# Fitting a nanobody to a helical face of gp17

A surface rich in alanine offers a binder little to grip. The site considered here, on tail completion protein gp17 from an unclassified Massilia, was mostly helical, with alanines scattered among larger nonpolar and polar residues. A nanobody had to reach those small methyl groups while accommodating their neighbours.

Target sequence: MSVHVSVQAAVGALASGRVFPLVADEDTVVPYVVFQVVGGDPMSFISGDRPGKQERRVQFSVWAKTTLEAHAIAAQIETALCATAELQTEVLTIAVDAFDEVTKYRGARQDFYLFC

Starting nanobody: DVQLVESGGGLVQPGGSLRLSCAYSGSVDGIYSVDWYRQAPGKERELVAGIILEDEDDADSTNYADSVKGRFTISRDSAKNTVYLQMNSLKPEDTAVYYCNAIVLVGDDYDNYWGQGTQVTVSS

Computed backbone of the complex, before any changes:
Amino acid sequence: MSVHVSVQAAVGALASGRVFPLVADEDTVVPYVVFQVVGGDPMSFISGDRPGKQERRVQFSVWAKTTLEAHAIAAQIETALCATAELQTEVLTIAVDAFDEVTKYRGARQDFYLFC
Amino acid sequence: DVQLVESGGGLVQPGGSLRLSCAYSGSVDGIYSVDWYRQAPGKERELVAGIILEDEDDADSTNYADSVKGRFTISRDSAKNTVYLQMNSLKPEDTAVYYCNAIVLVGDDYDNYWGQGTQVTVSS
Repeated sequence: MSVHVSVQAAVGALASGRVFPLVADEDTVVPYVVFQVVGGDPMSFISGDRPGKQERRVQFSVWAKTTLEAHAIAAQIETALCATAELQTEVLTIAVDAFDEVTKYRGARQDFYLFC
Repeated sequence: DVQLVESGGGLVQPGGSLRLSCAYSGSVDGIYSVDWYRQAPGKERELVAGIILEDEDDADSTNYADSVKGRFTISRDSAKNTVYLQMNSLKPEDTAVYYCNAIVLVGDDYDNYWGQGTQVTVSS
């Protein structure tokens, strides 16, 4: 849960506070943001000790009425994550277009490595 | 390119008020949002408040960190190309350098621009 707390502290005010881990409620109005851990590089020492921190790949999905708005919010997320030095943010991908077939919302997806 | 200049910082007693200004210039038509961040000594830079600059027909959308809701108000004056942060009921915890940041459409991508910061000190 430390990843979720760290992400909320960094970006939780964006999209009018509609930033959710994993899934948003069915009735959530746009714009909103969903984030989830989609991978990571576990660190191991030769001794087999596990370090207290890991590099985690976190995917952010922004949903909005327009693609342009979704990408603007993705840029706000990147800025806020990079401003949080503790996360040691690495931008892994550019923000890419997404489309929700059910809601017809436009989206932007972007992956980051966060060290937390 | 967009340039941002903060002003309005200073020393104020607890319970007092200040108004910060973020004047923006240059390629201003592409600005999507102006956000205020702050960084206290020994702490991370944190998002404080943001405003999305809507075109003429819509009211601007604003958002706030929980720690400042009800005390801070973000607004803009489009004729002056300026975003304001009205800070009321100031506390010692609000002591920080305050920075504005703009998200700007440049070509097909968004980029960000930072001001130089203005110091706010809340102390008896």

All structures and outcomes here were computed, and none was tested experimentally. Numbering ran sequentially along each chain, without an antibody scheme. Each mutant was compared with its parent, the best design so far.

## CDR3 and CDR1 against the helical face

D111E+N112P changed two CDR3 residues: Asp111 had no steady target contact, and Asn112 rested on the target's Thr79. The pair improved predicted binding and was carried forward. Pro112 stayed on Thr79, Glu111 remained unengaged, and the binder's Glu44 gained contact with target Thr84. Proline may have stiffened the loop, although neither mutation was tested alone.

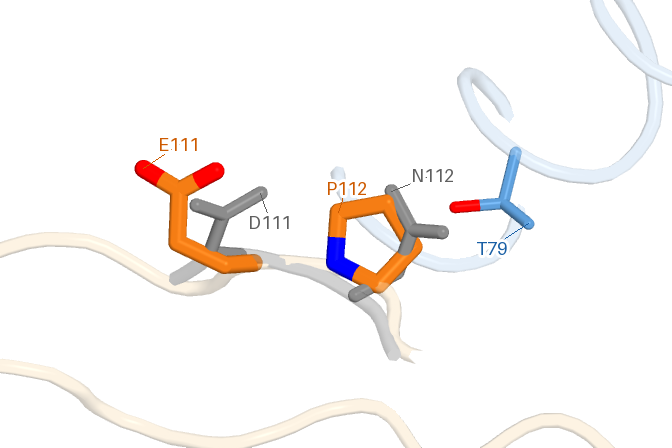
D111E+N112P near target Thr79, with old side chains gray, new ones orange and target residues blue. Each close-up shows one of several predicted models, with close polar atoms joined by dashes; only those that persist from model to model count as bonds in the text.

S33F+Y110D replaced Ser33, which hydrogen-bonded to target Gln76, and Tyr110, which lay against target Leu68, His71 and Ala72. With both present, the binder's modelled hold loosened sharply. No reliable pose emerged; crowding by phenylalanine and loss of tyrosine packing were both plausible causes.

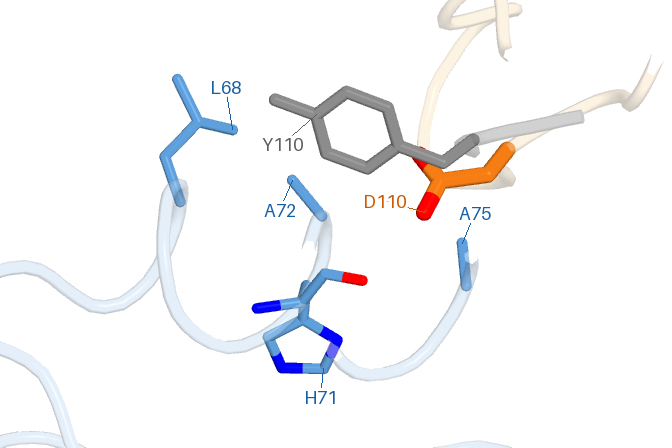
Y110D superimposed on the parent's pose, beside target Leu68, His71, Ala72 and Ala75.

Y32W+S33Y enlarged Tyr32, which touched target Ala72, and Ser33, the partner of target Gln76. The substitutions greatly reduced predicted affinity. The binder could not be placed confidently, perhaps because two bulky rings did not fit against the helix.

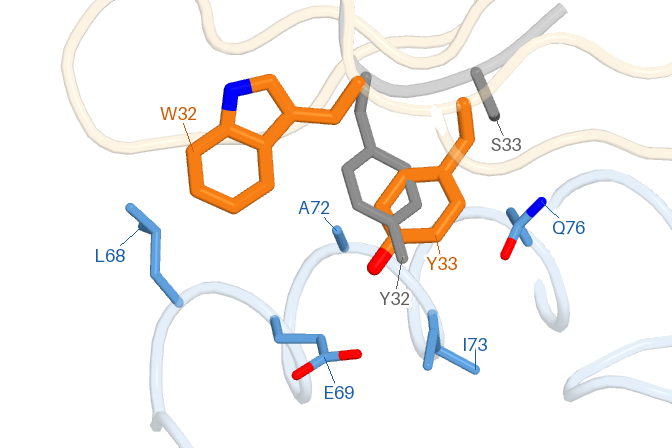
Y32W+S33Y near target Leu68, Glu69, Ala72, Ile73 and Gln76.

D35G+N101Q altered Asp35, also hydrogen-bonded to target Gln76, and Asn101, which grazed target Thr79. The pair was expected to weaken the complex severely, and its geometry was uncertain. Glycine could not replace the aspartate's side-chain bond, though Gln101 may have contributed too.

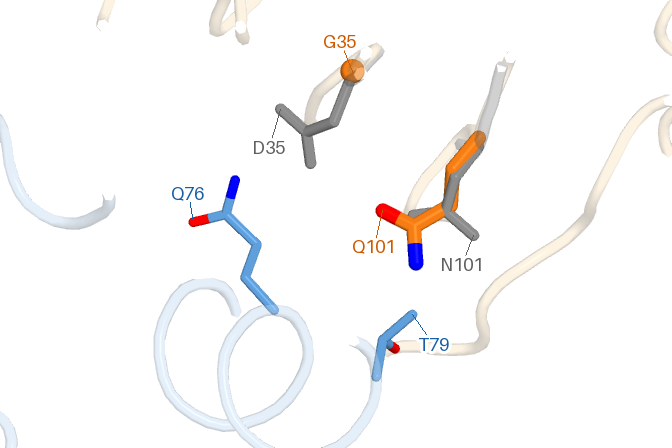
D35G+N101Q superimposed on the parent's pose, beside target Gln76 and Thr79.

I103L moved a branch in Ile103, which sat against target Ala75 and Gln76. This alone made the nanobody bind far worse in the model, with no dependable pose. Since the two residues are isomers of similar hydrophobicity, shape probably mattered: isoleucine branches at the beta carbon, leucine one carbon farther out.

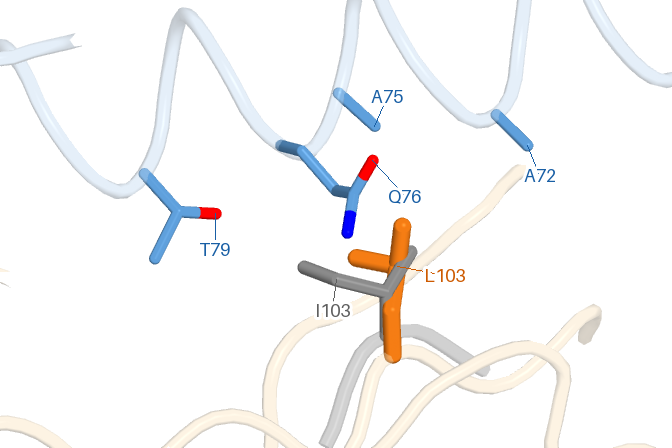
I103L near target Ala72, Ala75, Gln76 and Thr79.

## CDR2 and the neighbouring loops

E54L removed a charge from CDR2, where Glu54 had no lasting target contact. The mutant was predicted to surpass its parent and replaced it. Leu54 made no steady contact either, but the binder's Tyr37 gained a hydrogen bond to the backbone of target Ala80. The effect seemed indirect, and local contacts did not explain it.

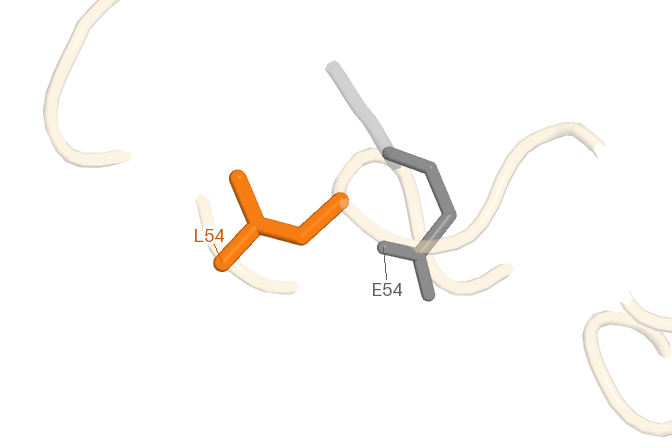
E54L, with no target residue close enough to draw.

Y32L+S33V changed Tyr32, which in this parent touched target Glu69, Ala72, Ile73 and Gln76, and Ser33, still bonded to Gln76. The pair improved computed binding and joined the parent. Leu32 met target Leu68, and Val33 leaned on Gln76. The binder's Ile52, Asn63 and Tyr110 gained contacts with target Ile73, Leu14 and Ala75, respectively, while its Tyr37 and Arg45 left Ala83 and Tyr110 left Ala72. Compact nonpolar side chains may have seated the binder better, even without serine's hydrogen bond.

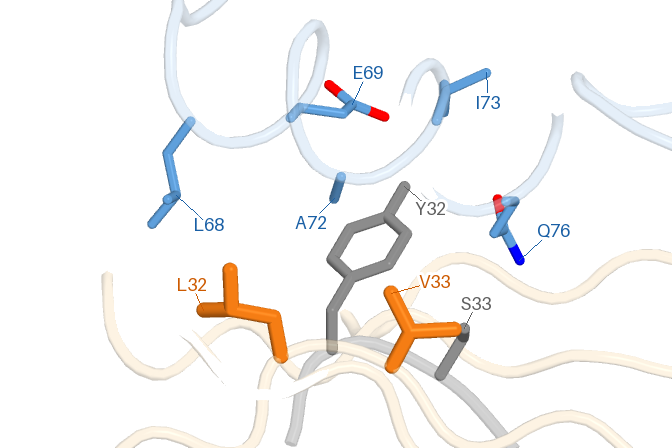
Y32L+S33V near target Leu68, Glu69, Ala72, Ile73 and Gln76.

D35E+Y110S lengthened Asp35, bonded and packed to target Gln76, and shortened Tyr110, which covered target His71 and Ala75. With these mutations, the predicted hold became much looser. Glu35 kept the hydrogen bond, but Ser110 only brushed target Ala75 and Glu78. New contacts from binder Leu32 to target Ala72 and binder Asp108 to target Ile94 did not compensate. Losing the ring probably hurt, although glutamate's extra length could also have done so.

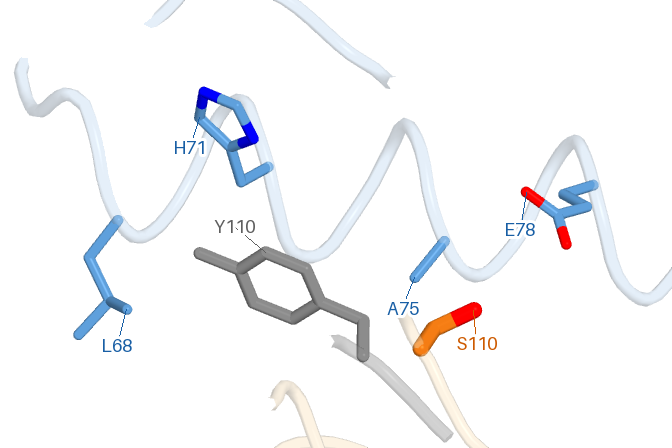
Y110S near target Leu68, His71, Ala75 and Glu78.

V28I+I103L changed Val28, which had no stable target contact, and Ile103, still against target Ala75 and Gln76. The substitutions sharply reduced modelled affinity and left the pose unresolved. Leucine at 103 was the likelier cause, given its earlier effect alone.

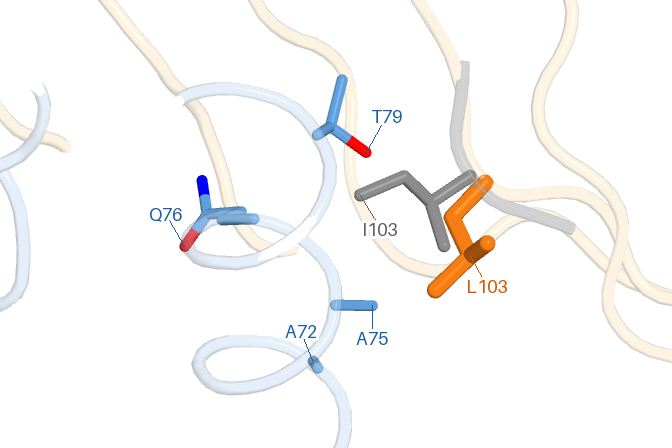
I103L superimposed on the parent's pose, beside target Ala72, Ala75, Gln76 and Thr79.

## Around the target's Gln76 and Thr79

V33T exchanged a methyl for a hydroxyl in Val33, which rested on target Gln76. The mutation was expected to leave the complex about as stable, and the parent kept valine. Thr33 preserved the packing. Binder Leu32 gained target Ala72, while binder Ile103 lost Gln76 and Tyr110 lost Ala75. A small, branched shape apparently mattered more than polarity here.

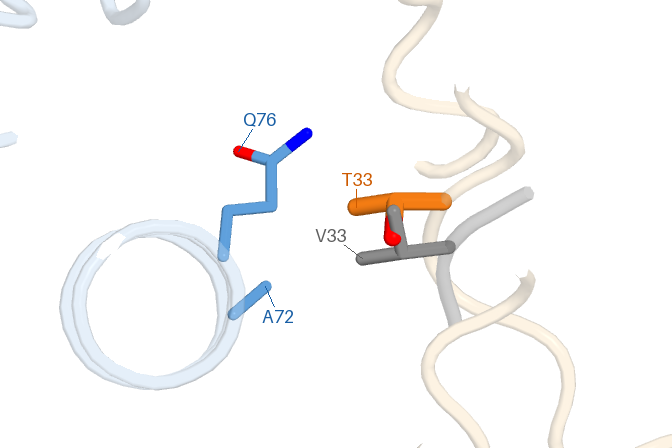
V33T near target Ala72 and Gln76.

L32G+N101L replaced Leu32, which touched target Leu68, and Asn101, which scarcely reached target Thr79. Together they made the nanobody bind worse in the prediction. Leu101 packed against Thr79 and binder Tyr110 regained target Ala72, but Gly32 had no steady contact. Lost packing or added flexibility in CDR1 may have outweighed those gains.

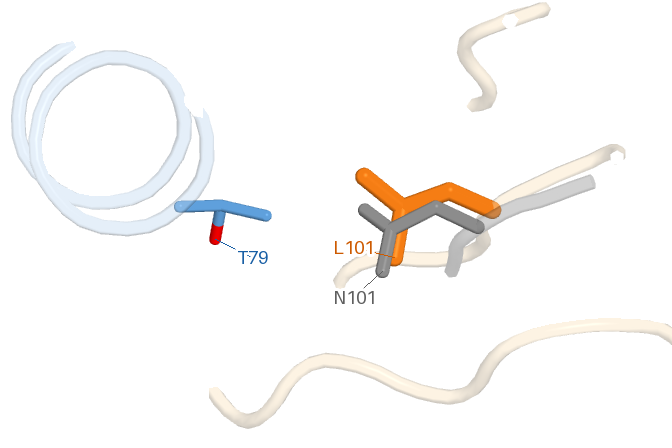
N101L near target Thr79.

V33A+D35Y changed two partners of target Gln76: both Val33 and Asp35 packed against it, and Asp35 also supplied a hydrogen bond. The mutant was expected to fall far short of the parent. No convincing pose was found, possibly because tyrosine crowded the glutamine while alanine covered less of it.

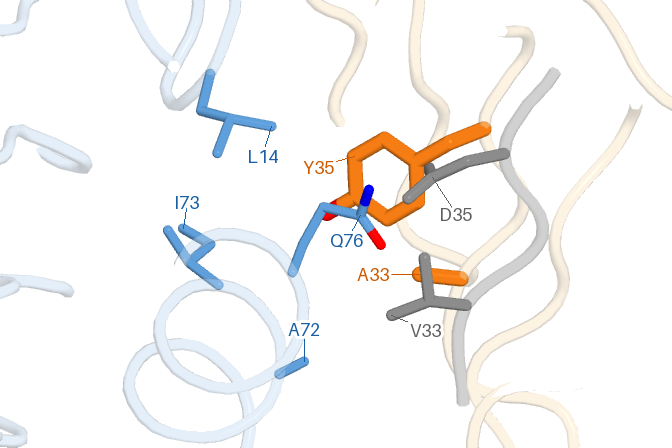
V33A+D35Y near target Leu14, Ala72, Ile73 and Gln76.

D35Y+I103V combined the same replacement of Asp35 with trimming Ile103, the neighbour of target Ala75 and Gln76. The pair badly impaired predicted binding and gave no trustworthy pose. Valine retained beta branching, but its effect could not be separated from that of tyrosine.

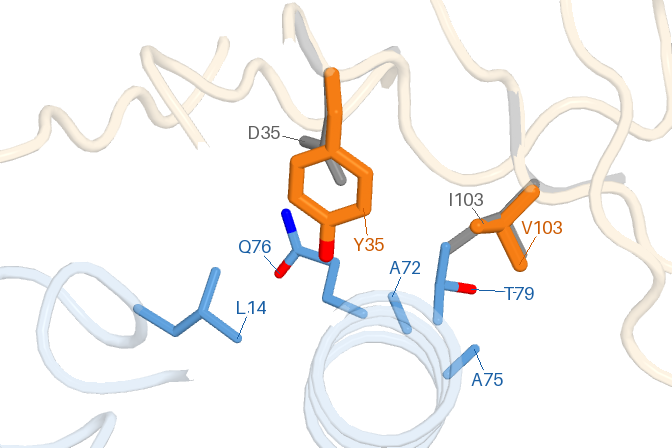
D35Y+I103V superimposed on the parent's pose, beside target Leu14, Ala72, Ala75, Gln76 and Thr79.

D35L exchanged only Asp35, the hydrogen-bond partner of target Gln76, for a nonpolar residue of roughly similar shape. With leucine present, the computed hold loosened greatly, and the binder's placement was uncertain. This suggested that the position needed a polar group able to accept a hydrogen bond from the glutamine amide.

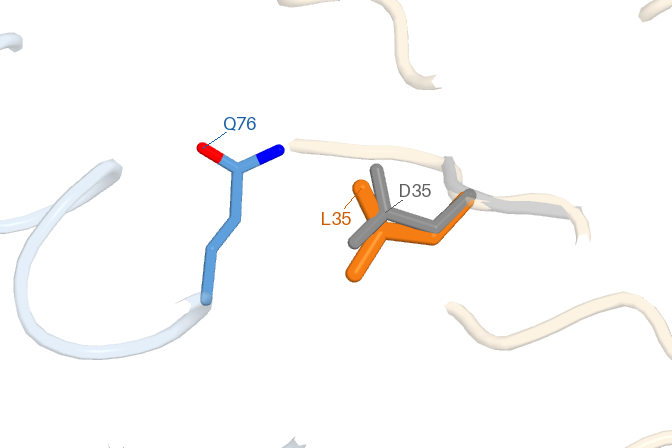
D35L superimposed on the parent's pose, beside target Gln76.

## The flanking contacts of CDR1 and CDR3

L32N+Y110D replaced Leu32, on target Leu68, and Tyr110, on target His71 and Ala75. The substitutions lowered predicted affinity by a wide margin. No reliable structure showed why, but short polar side chains were probably poor covers for these largely nonpolar surfaces.

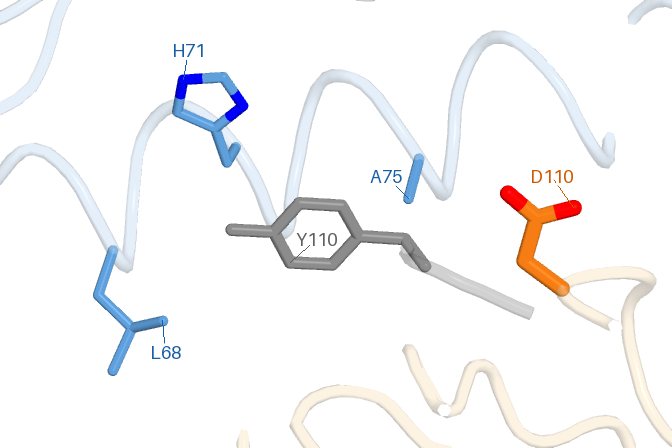
Y110D superimposed on the parent's pose, beside target Leu68, His71 and Ala75.

V33Q+P112H altered Val33, against target Gln76, and Pro112, now only skimming target Thr79. The pair was expected to weaken the complex greatly, and no clear pose emerged. Glutamine may have been too long, or losing proline may have relaxed CDR3.

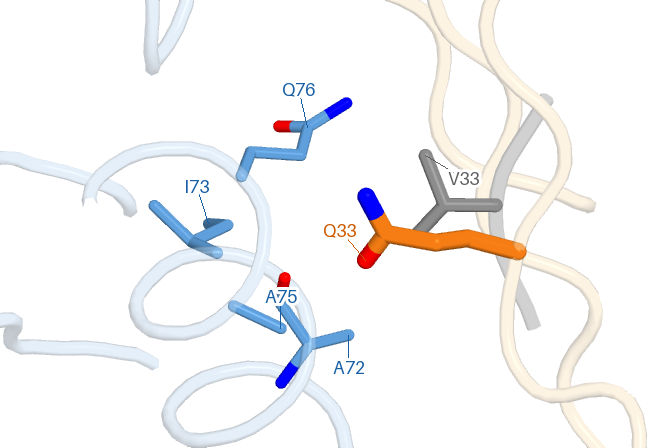
V33Q near target Ala72, Ile73, Ala75 and Gln76.

## The interface as a whole

The best design carried Y32L+S33V+E54L+D111E+N112P. It was predicted to bind far better than the start, with a confidently modelled interface.

Final nanobody: DVQLVESGGGLVQPGGSLRLSCAYSGSVDGILVVDWYRQAPGKERELVAGIILLDEDDADSTNYADSVKGRFTISRDSAKNTVYLQMNSLKPEDTAVYYCNAIVLVGDDYEPYWGQGTQVTVSS

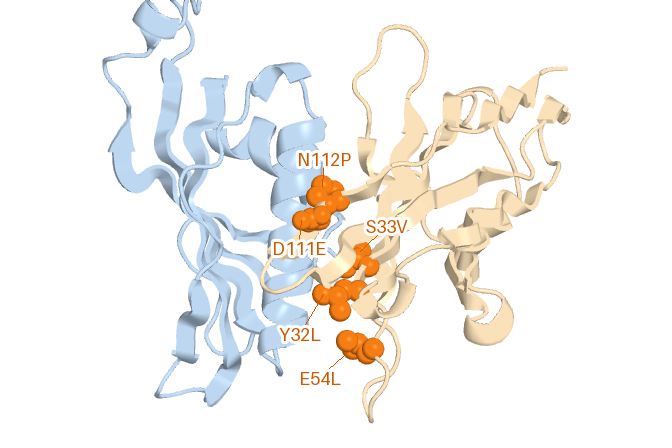
The final complex, with the target pale blue, the binder pale orange and side chains differing from the start as orange spheres.

The predictions favored a close fit around target Gln76. Single mutations gave the clearest evidence, supporting hydrogen-bonding Asp35 and beta-branched Ile103 in the binder, with either valine or threonine at 33. Paired mutations suggested keeping aliphatic Leu32 against target Leu68, aromatic Tyr110 over target His71 and Ala75, and proline at 112. Leucine was preferred to glutamate at 54 despite making no steady contact. Framework residues Tyr37, Glu44, Leu47, Asn63 and Trp114 extended the interface but were never varied.

The predictions disfavored leucine at binder positions 35 and 103. Less certainly, they argued against long or aromatic side chains at 33, glycine at 32 and small polar residues at 110.